The starting design was a 92-residue minibinder that lay against its target, the ApaG protein from Bacteroidota, using two helices and the loop that followed them. All structures and effects on binding described here were computed from models, not measured.

Target sequence: MNTLITHDIRVSVTPTYRPDHSNPEQGRYVFSYEIIIENLGAEEVRLMRRHWLIQDATGFVREVEGEGVIGQQPVLLPGEKHQYASWCPLDTEIGRMNGTYLMRRETDLSEFKVGIPEFYLIAPYLLN

Starting binder sequence: SERRRETKRKLKAALRRLRKKLKKLIREGHPEAAENVLLFVEVFVESGGENALAVTEFLIDLVEELLREMGPNPRLEETLEKAREIERKLKQ

Co-folded model of the target and the binder:
Amino acid sequence: MNTLITHDIRVSVTPTYRPDHSNPEQGRYVFSYEIIIENLGAEEVRLMRRHWLIQDATGFVREVEGEGVIGQQPVLLPGEKHQYASWCPLDTEIGRMNGTYLMRRETDLSEFKVGIPEFYLIAPYLLN
Amino acid sequence: SERRRETKRKLKAALRRLRKKLKKLIREGHPEAAENVLLFVEVFVESGGENALAVTEFLIDLVEELLREMGPNPRLEETLEKAREIERKLKQ
């Protein structure tokens, strides 16, 4: 689990290789990742947008950007957590992801970026 | 054990697939593909994975082959130097 705190927002990520959804003969390697977002600050915030950079073993990079996460723009009161899981298909057995969330303070509608910690997507048989 | 043998077969197959993709890219003028694999080698080393040496030797063998086929390339030569340094550290 990798964790990063930006502007009092903690983002934690736990990736998992999904052999049940992967097909190596077709070059498809599927990973899931679980994200926990915690508001450590004193102000109510809303997650507005996500921006991901996804890189495979060859160095190819793709971007994913859009509103919210899993069809939601969660609002976090001070001390609240939001948890979700999503999927990342890769064309290689290894890769990495990093990104940002665009957050908004609901008290004055100011926006700020929150870092998503870089994490590696590794089929476990490559490690041991 | 059967699990250990299966894991080694999966590693070998994965490296074979990666080799094919990297050779294509590097022959097409993208030596940075080897540098990207070196980054993952460093992650394997830091994670303490038992396969770090095998992946490092794979990268060394690939880059050496391509340098023989294609001639001098400064980026591939730098990647090779760094991979050999990692290999030396792993063998102590």

Along the binder's first helix, Thr7 and Lys10 rested on target Tyr125, Ala14 on target Glu93, and Leu22 and Leu25 on target Thr58. Binder Arg17 formed a hydrogen bond to target Tyr29 and a salt bridge with target Glu93, while binder Lys21 hydrogen-bonded to the backbone of target Asp91.

From the second helix, Asn36 reached the target backbone at Asp56 and Ala57, and the binder's Phe40, Val43 and Phe44 covered a largely hydrophobic target surface that included Ile94, Tyr120, Ile122, Leu126 and Leu127. In the binder's loop, Glu50 and Asn51 hydrogen-bonded to the end of the target chain. Each variant was compared with the working design, the best sequence up to that point.

## Arginine 17 to asparagine

With arginine 17 changed to asparagine, the binder was predicted to bind the target less readily. The short, neutral amide could not reproduce the salt bridge with target Glu93, which may explain the decline. The variant could not be placed reliably on the target, so its contacts were unknown, and Arg17 was kept.

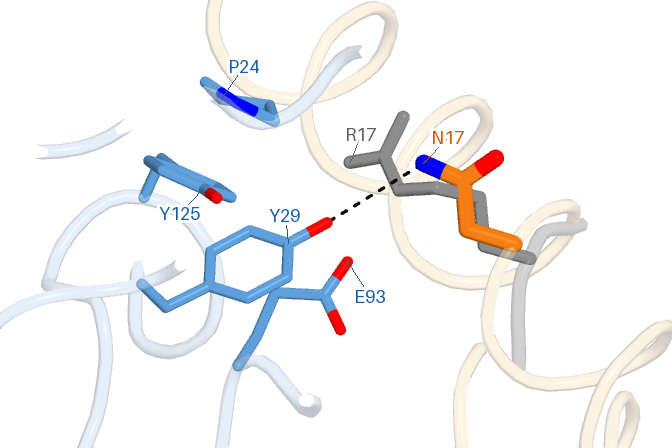
Arginine 17 to asparagine, with the old side chain in gray, the new one in orange, and target Pro24, Tyr29, Glu93 and Tyr125 in blue. The close-ups each come from a single predicted structure, whose polar contacts are dashed; a bond that most other predictions lack is treated as absent in the text.

## Glycine 48 to asparagine

In the presence of the glycine 48 to asparagine substitution, predicted binding appeared unaffected. Either residue only grazed target Asn128, suggesting that this loop position offered a side chain little to engage. The working design kept its glycine.

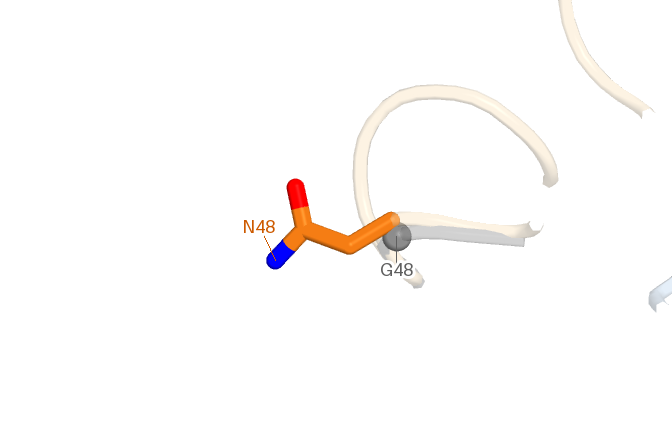
Glycine 48 to asparagine, with no target residue near enough to be drawn.

## Glutamate 50 to proline

When glutamate 50 was changed to proline, binding was expected to remain much the same. Proline still lay against target Asn128, but the backbone at this loop position no longer hydrogen-bonded to target Leu127 or Asn128. Those bonds were perhaps dispensable, or offset by a new one from binder Asn36 to target Gln55. The substitution was not adopted.

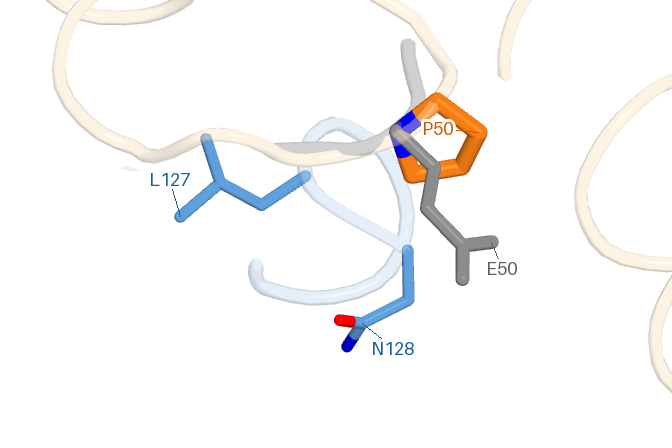
Glutamate 50 to proline, beside target Leu127 and Asn128.

## Arginine 17 to phenylalanine

Against the target, the arginine 17 to phenylalanine variant was predicted to perform worse than the working design. Its models gave no dependable arrangement to inspect. An aromatic ring supplies bulk but cannot make arginine's polar bonds to target Tyr29 and Glu93, so size alone was probably insufficient. Arg17 stayed.

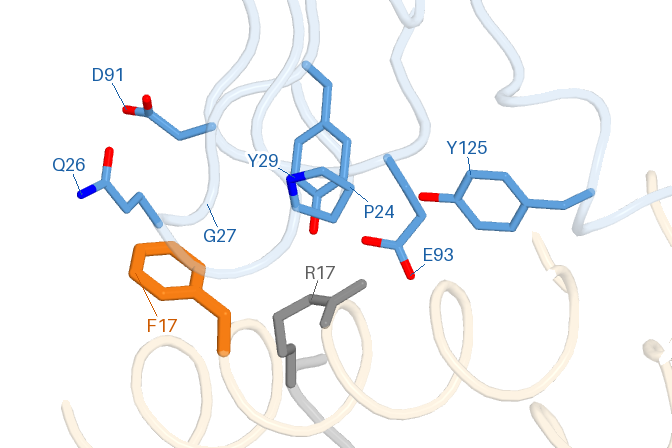
Arginine 17 to phenylalanine, among target residues including Tyr29, Asp91, Glu93 and Tyr125.

## Asparagine 51 to isoleucine

Carrying the asparagine 51 to isoleucine substitution, the binder was predicted to bind less readily. The asparagine side chain had hydrogen-bonded to the backbone of target Tyr125 and Leu126, which a hydrocarbon cannot do. Losing that anchor was a plausible cause, although the variant's position on the target was too uncertain to confirm it. Asn51 was retained.

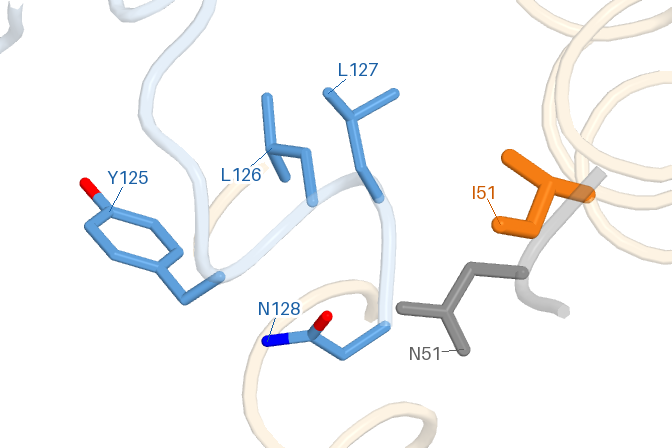
Asparagine 51 to isoleucine, with target Tyr125, Leu126, Leu127 and Asn128.

## Leucine 39 to glutamate

With the leucine 39 to glutamate substitution present, predicted binding appeared enhanced. Leucine, on the second helix, had scarcely reached target Arg96, whereas glutamate formed a salt bridge with it. Pairing these charges apparently outweighed the loss of the hydrogen bond from binder Asn51 to the backbone of target Leu126. Glu39 entered the working design.

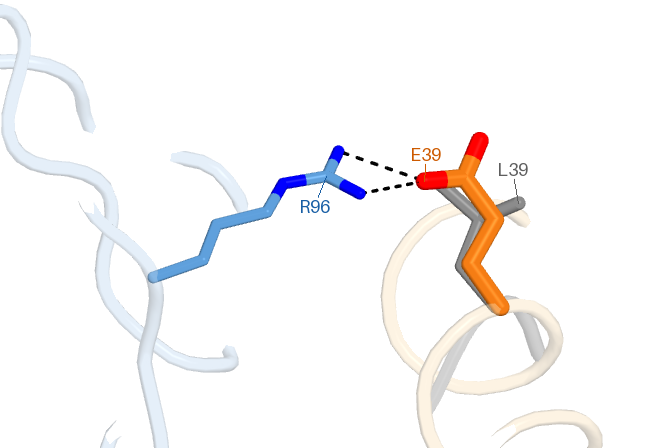
Leucine 39 to glutamate, beside target Arg96.

## Leucine 25 to arginine

When leucine 25 was changed to arginine, binding was expected to strengthen greatly. Both side chains lay against target Thr58, so the local contacts did not explain so large a gain. Elsewhere, binder Ala14 now met target Tyr125 and Leu126, and binder Leu18 met target Thr92, while the second helix and loop gave up some packing. The first helix may therefore have settled more favorably. Arg25 was carried forward alongside Glu39.

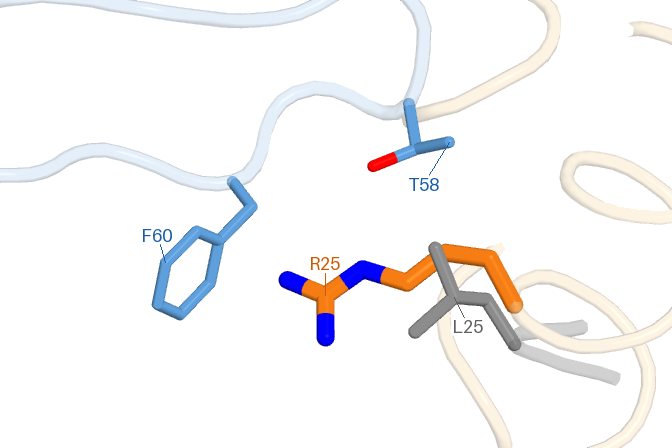
Leucine 25 to arginine, with target Thr58 and Phe60.

## Leucine 22 to phenylalanine

The leucine 22 to phenylalanine variant fared worse than the working design in predicted binding. The ring kept the contact with target Thr58 and added target Ala57, but binder Ala14 parted from target Tyr125 and Leu126. The larger side chain may have shifted the first helix, at a cost that new packing elsewhere did not repay. Leu22 remained.

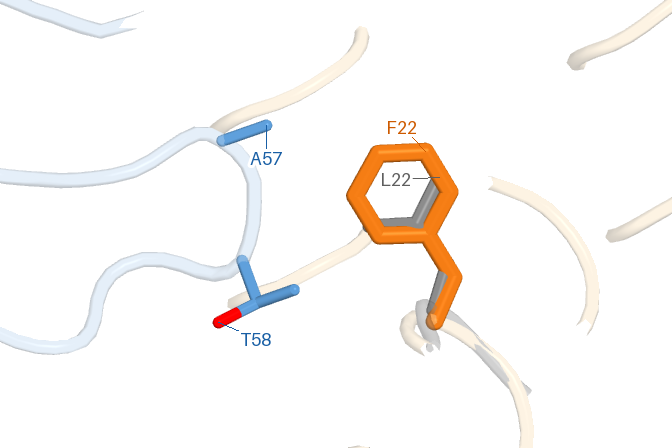
Leucine 22 to phenylalanine, beside target Ala57 and Thr58.

## Glutamate 39 to tryptophan

With glutamate 39 changed to tryptophan, the binder was predicted to bind far less readily. The indole lay against target Arg96 and Tyr120, but the salt bridge was gone, and binder Phe40 lost its own contact with that tyrosine. Together with the earlier leucine, this suggested that the site favored negative charge over hydrophobic bulk. Glu39 was kept.

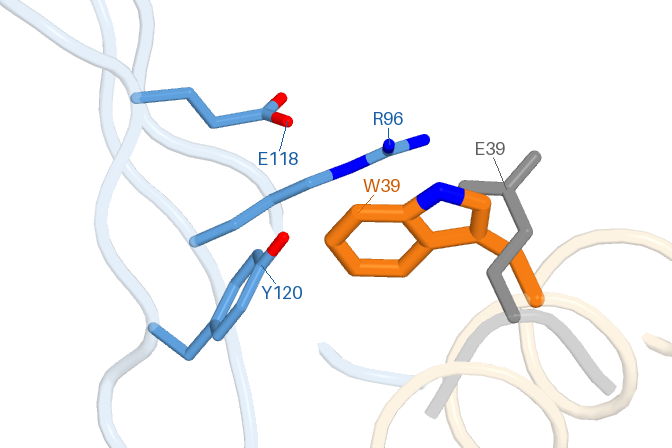
Glutamate 39 to tryptophan, with target Arg96, Glu118 and Tyr120.

## Threonine 7 to asparagine

In the presence of the threonine 7 to asparagine substitution, modelled binding appeared essentially unaltered. Threonine had rested on target Tyr125, while asparagine only brushed that residue and target Asn128. This contact near the start of the first helix seemed to contribute little, and the working design was left as it was.

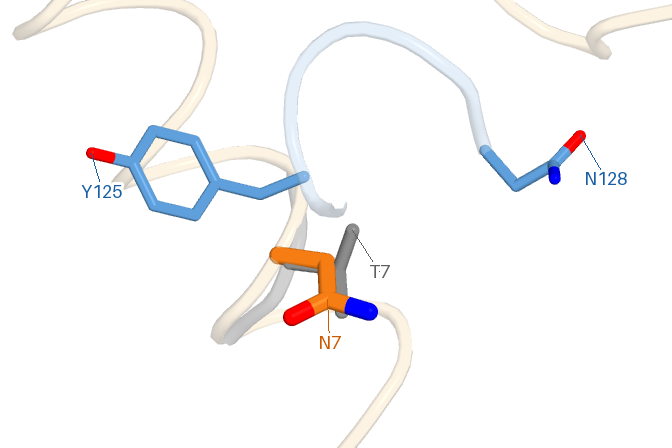
Threonine 7 to asparagine, near target Tyr125 and Asn128.

## Glycine 49 to tyrosine

When the glycine 49 to tyrosine substitution was applied, binding was expected to persist at about the same strength. Glycine had hardly touched target Leu127 and Asn128, whereas tyrosine settled against the leucine. The loop apparently had room for a large neutral side chain but drew no clear benefit from it, and Gly49 stayed.

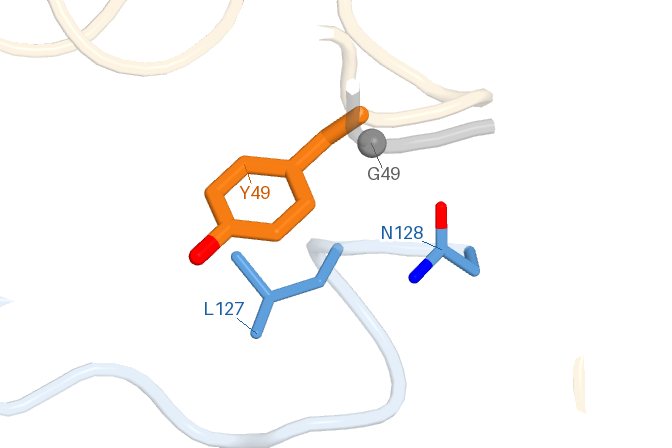
Glycine 49 to tyrosine, beside target Leu127 and Asn128.

## Valine 37 to methionine

Against the target, the valine 37 to methionine variant was predicted to perform on par with the working design. Valine, on the second helix, had made only glancing contact with target Ala57, and the longer methionine reached target Ile94. Any benefit may have been cancelled as binder Ala14 lost touch with target Leu126. Methionine was not carried forward.

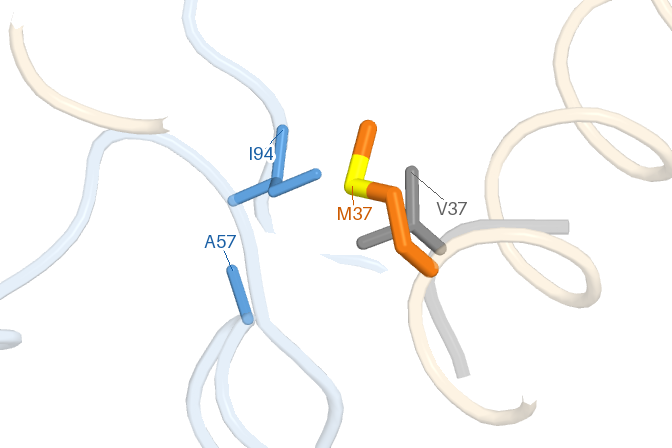
Valine 37 to methionine, with target Ala57 and Ile94.

## Glycine 49 to aspartate

Bearing the glycine 49 to aspartate substitution, the binder was predicted to bind much less readily. Aspartate touched target Leu127 and Asn128 and hydrogen-bonded to the latter's backbone. However, binder Glu50 lost its backbone bond to target Leu127, and binder Phe44 lost contact with target Ile122. Those same losses had been tolerated with proline at binder position 50, and tyrosine had fitted at position 49, so the likelier cause was a carboxylate held against the hydrophobic end of the target. Gly49 was retained.

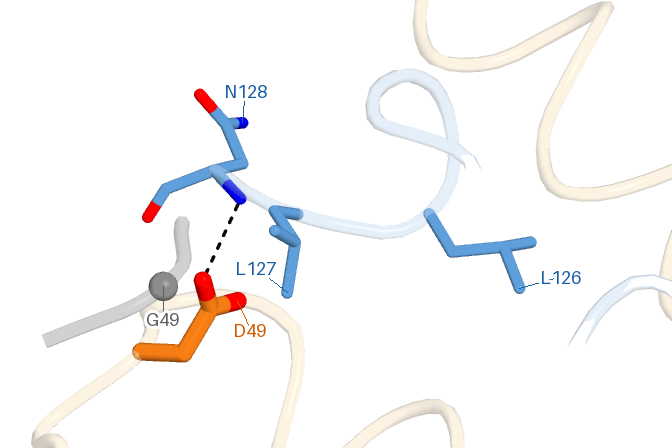
Glycine 49 to aspartate, with target Leu126, Leu127 and Asn128.

## Serine 47 to arginine

In the presence of the serine 47 to arginine substitution, computed binding appeared stronger. Serine, at the end of the second helix, had barely reached target Leu127, whereas arginine lay against it. No salt bridge appeared, so the gain plausibly came from the long aliphatic part of the side chain covering the leucine. Arg47 joined Arg25 and Glu39 in the working design.

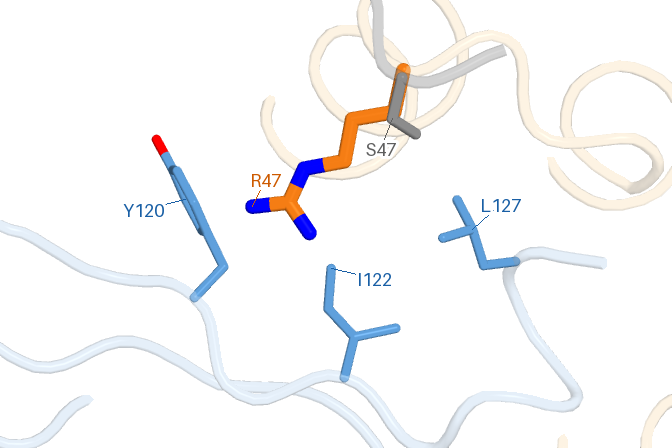
Serine 47 to arginine, with target Tyr120, Ile122 and Leu127.

## Arginine 17 to methionine

When arginine 17 was changed to methionine, binding was expected to weaken sharply. Methionine merely skimmed the target at Pro24 to Gly27 and at Tyr29, making neither the hydrogen bond nor the salt bridge, and binder Arg47 came away from target Leu127. A long, flexible side chain thus seemed insufficient without the charged tip. Arg17 was kept.

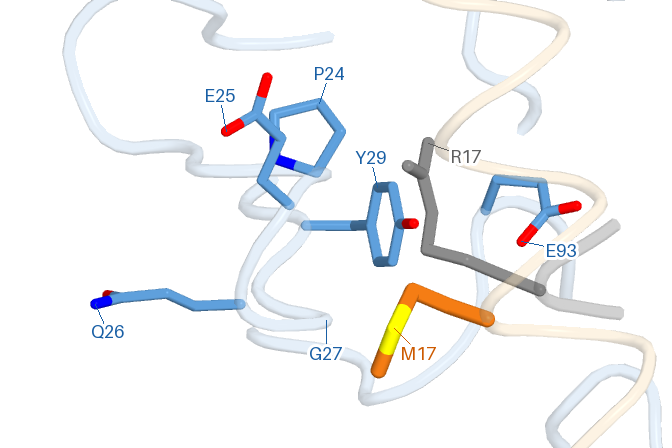
Arginine 17 to methionine, among target Pro24 to Gly27, Tyr29 and Glu93.

## Phenylalanine 40 to methionine

The phenylalanine 40 to methionine variant was predicted to perform worse against the target than the working design. Methionine preserved the contacts with target Ile94, Gly95 and Tyr120 and added target Ala57, so no lost contact explained the decline. A flat, rigid ring may cover these strands more snugly than a flexible chain. Phe40 remained.

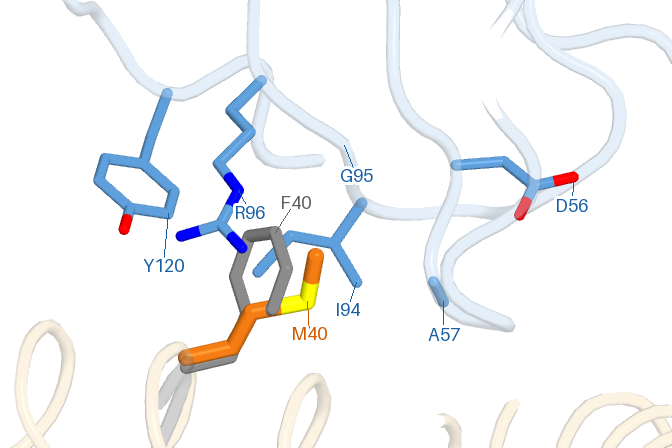
Phenylalanine 40 to methionine, with target residues including Ala57, Ile94, Gly95 and Tyr120.

## Arginine 3 to lysine

With arginine 3 changed to lysine, the binder was predicted to bind much as before. Neither residue made lasting contact with the target from this early point in the first helix, and the positive charge was conserved. The substitution was not adopted.

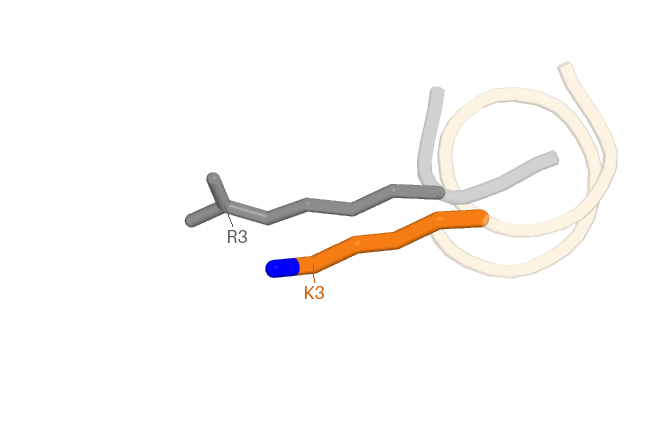
Arginine 3 to lysine, with no target residue close enough to be shown.

## Glutamate 50 to alanine

With the glutamate 50 to alanine substitution present, predicted binding appeared unaffected. Alanine gave up the packing against target Asn128, but its backbone still hydrogen-bonded to target Leu127 and Asn128. The glutamate side chain therefore seemed to add little, although it stayed in the working design.

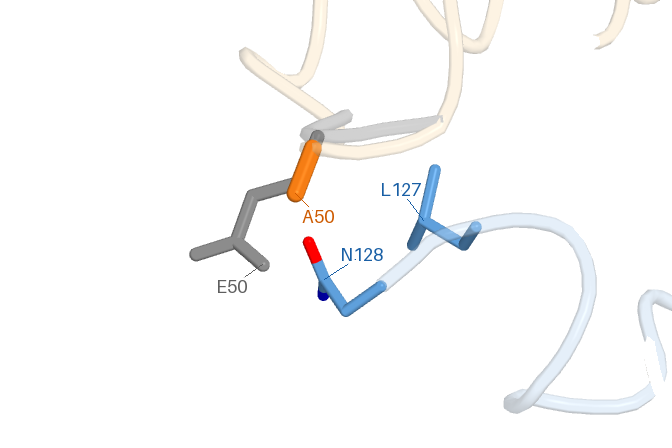
Glutamate 50 to alanine, beside target Leu127 and Asn128.

## Glutamate 50 to tyrosine

When glutamate 50 was changed to tyrosine, binding was expected to hold steady. Tyrosine reproduced both the backbone hydrogen bonds and the packing against target Asn128. As with proline and alanine, the position seemed largely indifferent to its side chain, and Glu50 was retained.

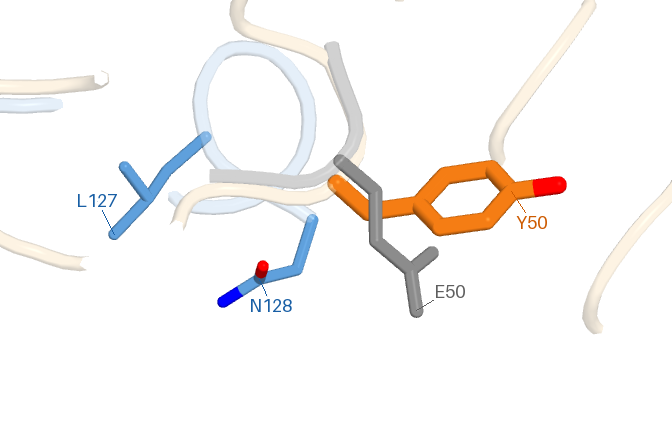
Glutamate 50 to tyrosine, beside target Leu127 and Asn128.

## The final design and the target's preferences

The best design overall combined leucine 25 to arginine, leucine 39 to glutamate and serine 47 to arginine. It was predicted to bind far better than the starting design, and its interface was modelled with confidence.

Final binder sequence: SERRRETKRKLKAALRRLRKKLKKRIREGHPEAAENVLEFVEVFVERGGENALAVTEFLIDLVEELLREMGPNPRLEETLEKAREIERKLKQ

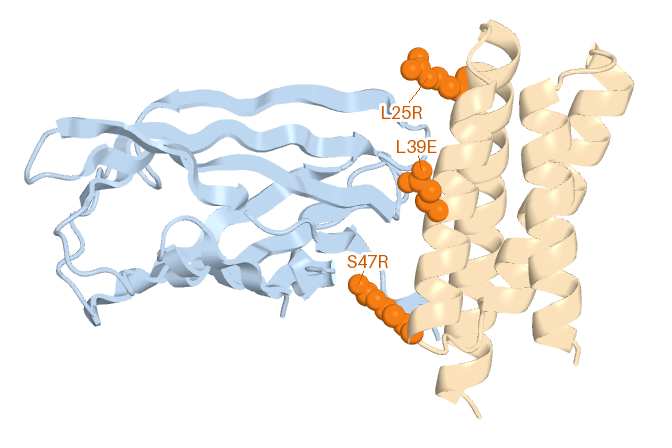
The whole final complex, with the target in pale blue, the binder in pale orange, and the substituted binder side chains Arg25, Glu39 and Arg47 as orange spheres.

The predictions favored a hydrophobic center flanked by complementary charges. At the center, binder Phe40, Val43 and Phe44 covered the target surface formed by Ile94, Tyr120, Ile122, Leu126 and Leu127, with an aromatic ring preferred to methionine at binder position 40. Around it, they favored arginine at binder position 17 for target Glu93 and Tyr29, and glutamate at binder position 39 for target Arg96. Arginine was also preferred at binder position 47, over target Leu127, and at binder position 25, beside target Thr58, although the reason for the latter was unclear. In the binder's loop, Asn51, which hydrogen-bonded to the target backbone, was preferred to isoleucine.

Within the binder, the predictions argued against uncharged replacements at position 17, hydrophobic residues at 39, a bulky ring at 22 and aspartate at 49, while positions 3, 7, 37, 48 and 50 tolerated the substitutions tried. Added contact alone was a poor guide to predicted binding, which tended to be best when side chains matched the charge and shape of the target surface facing them.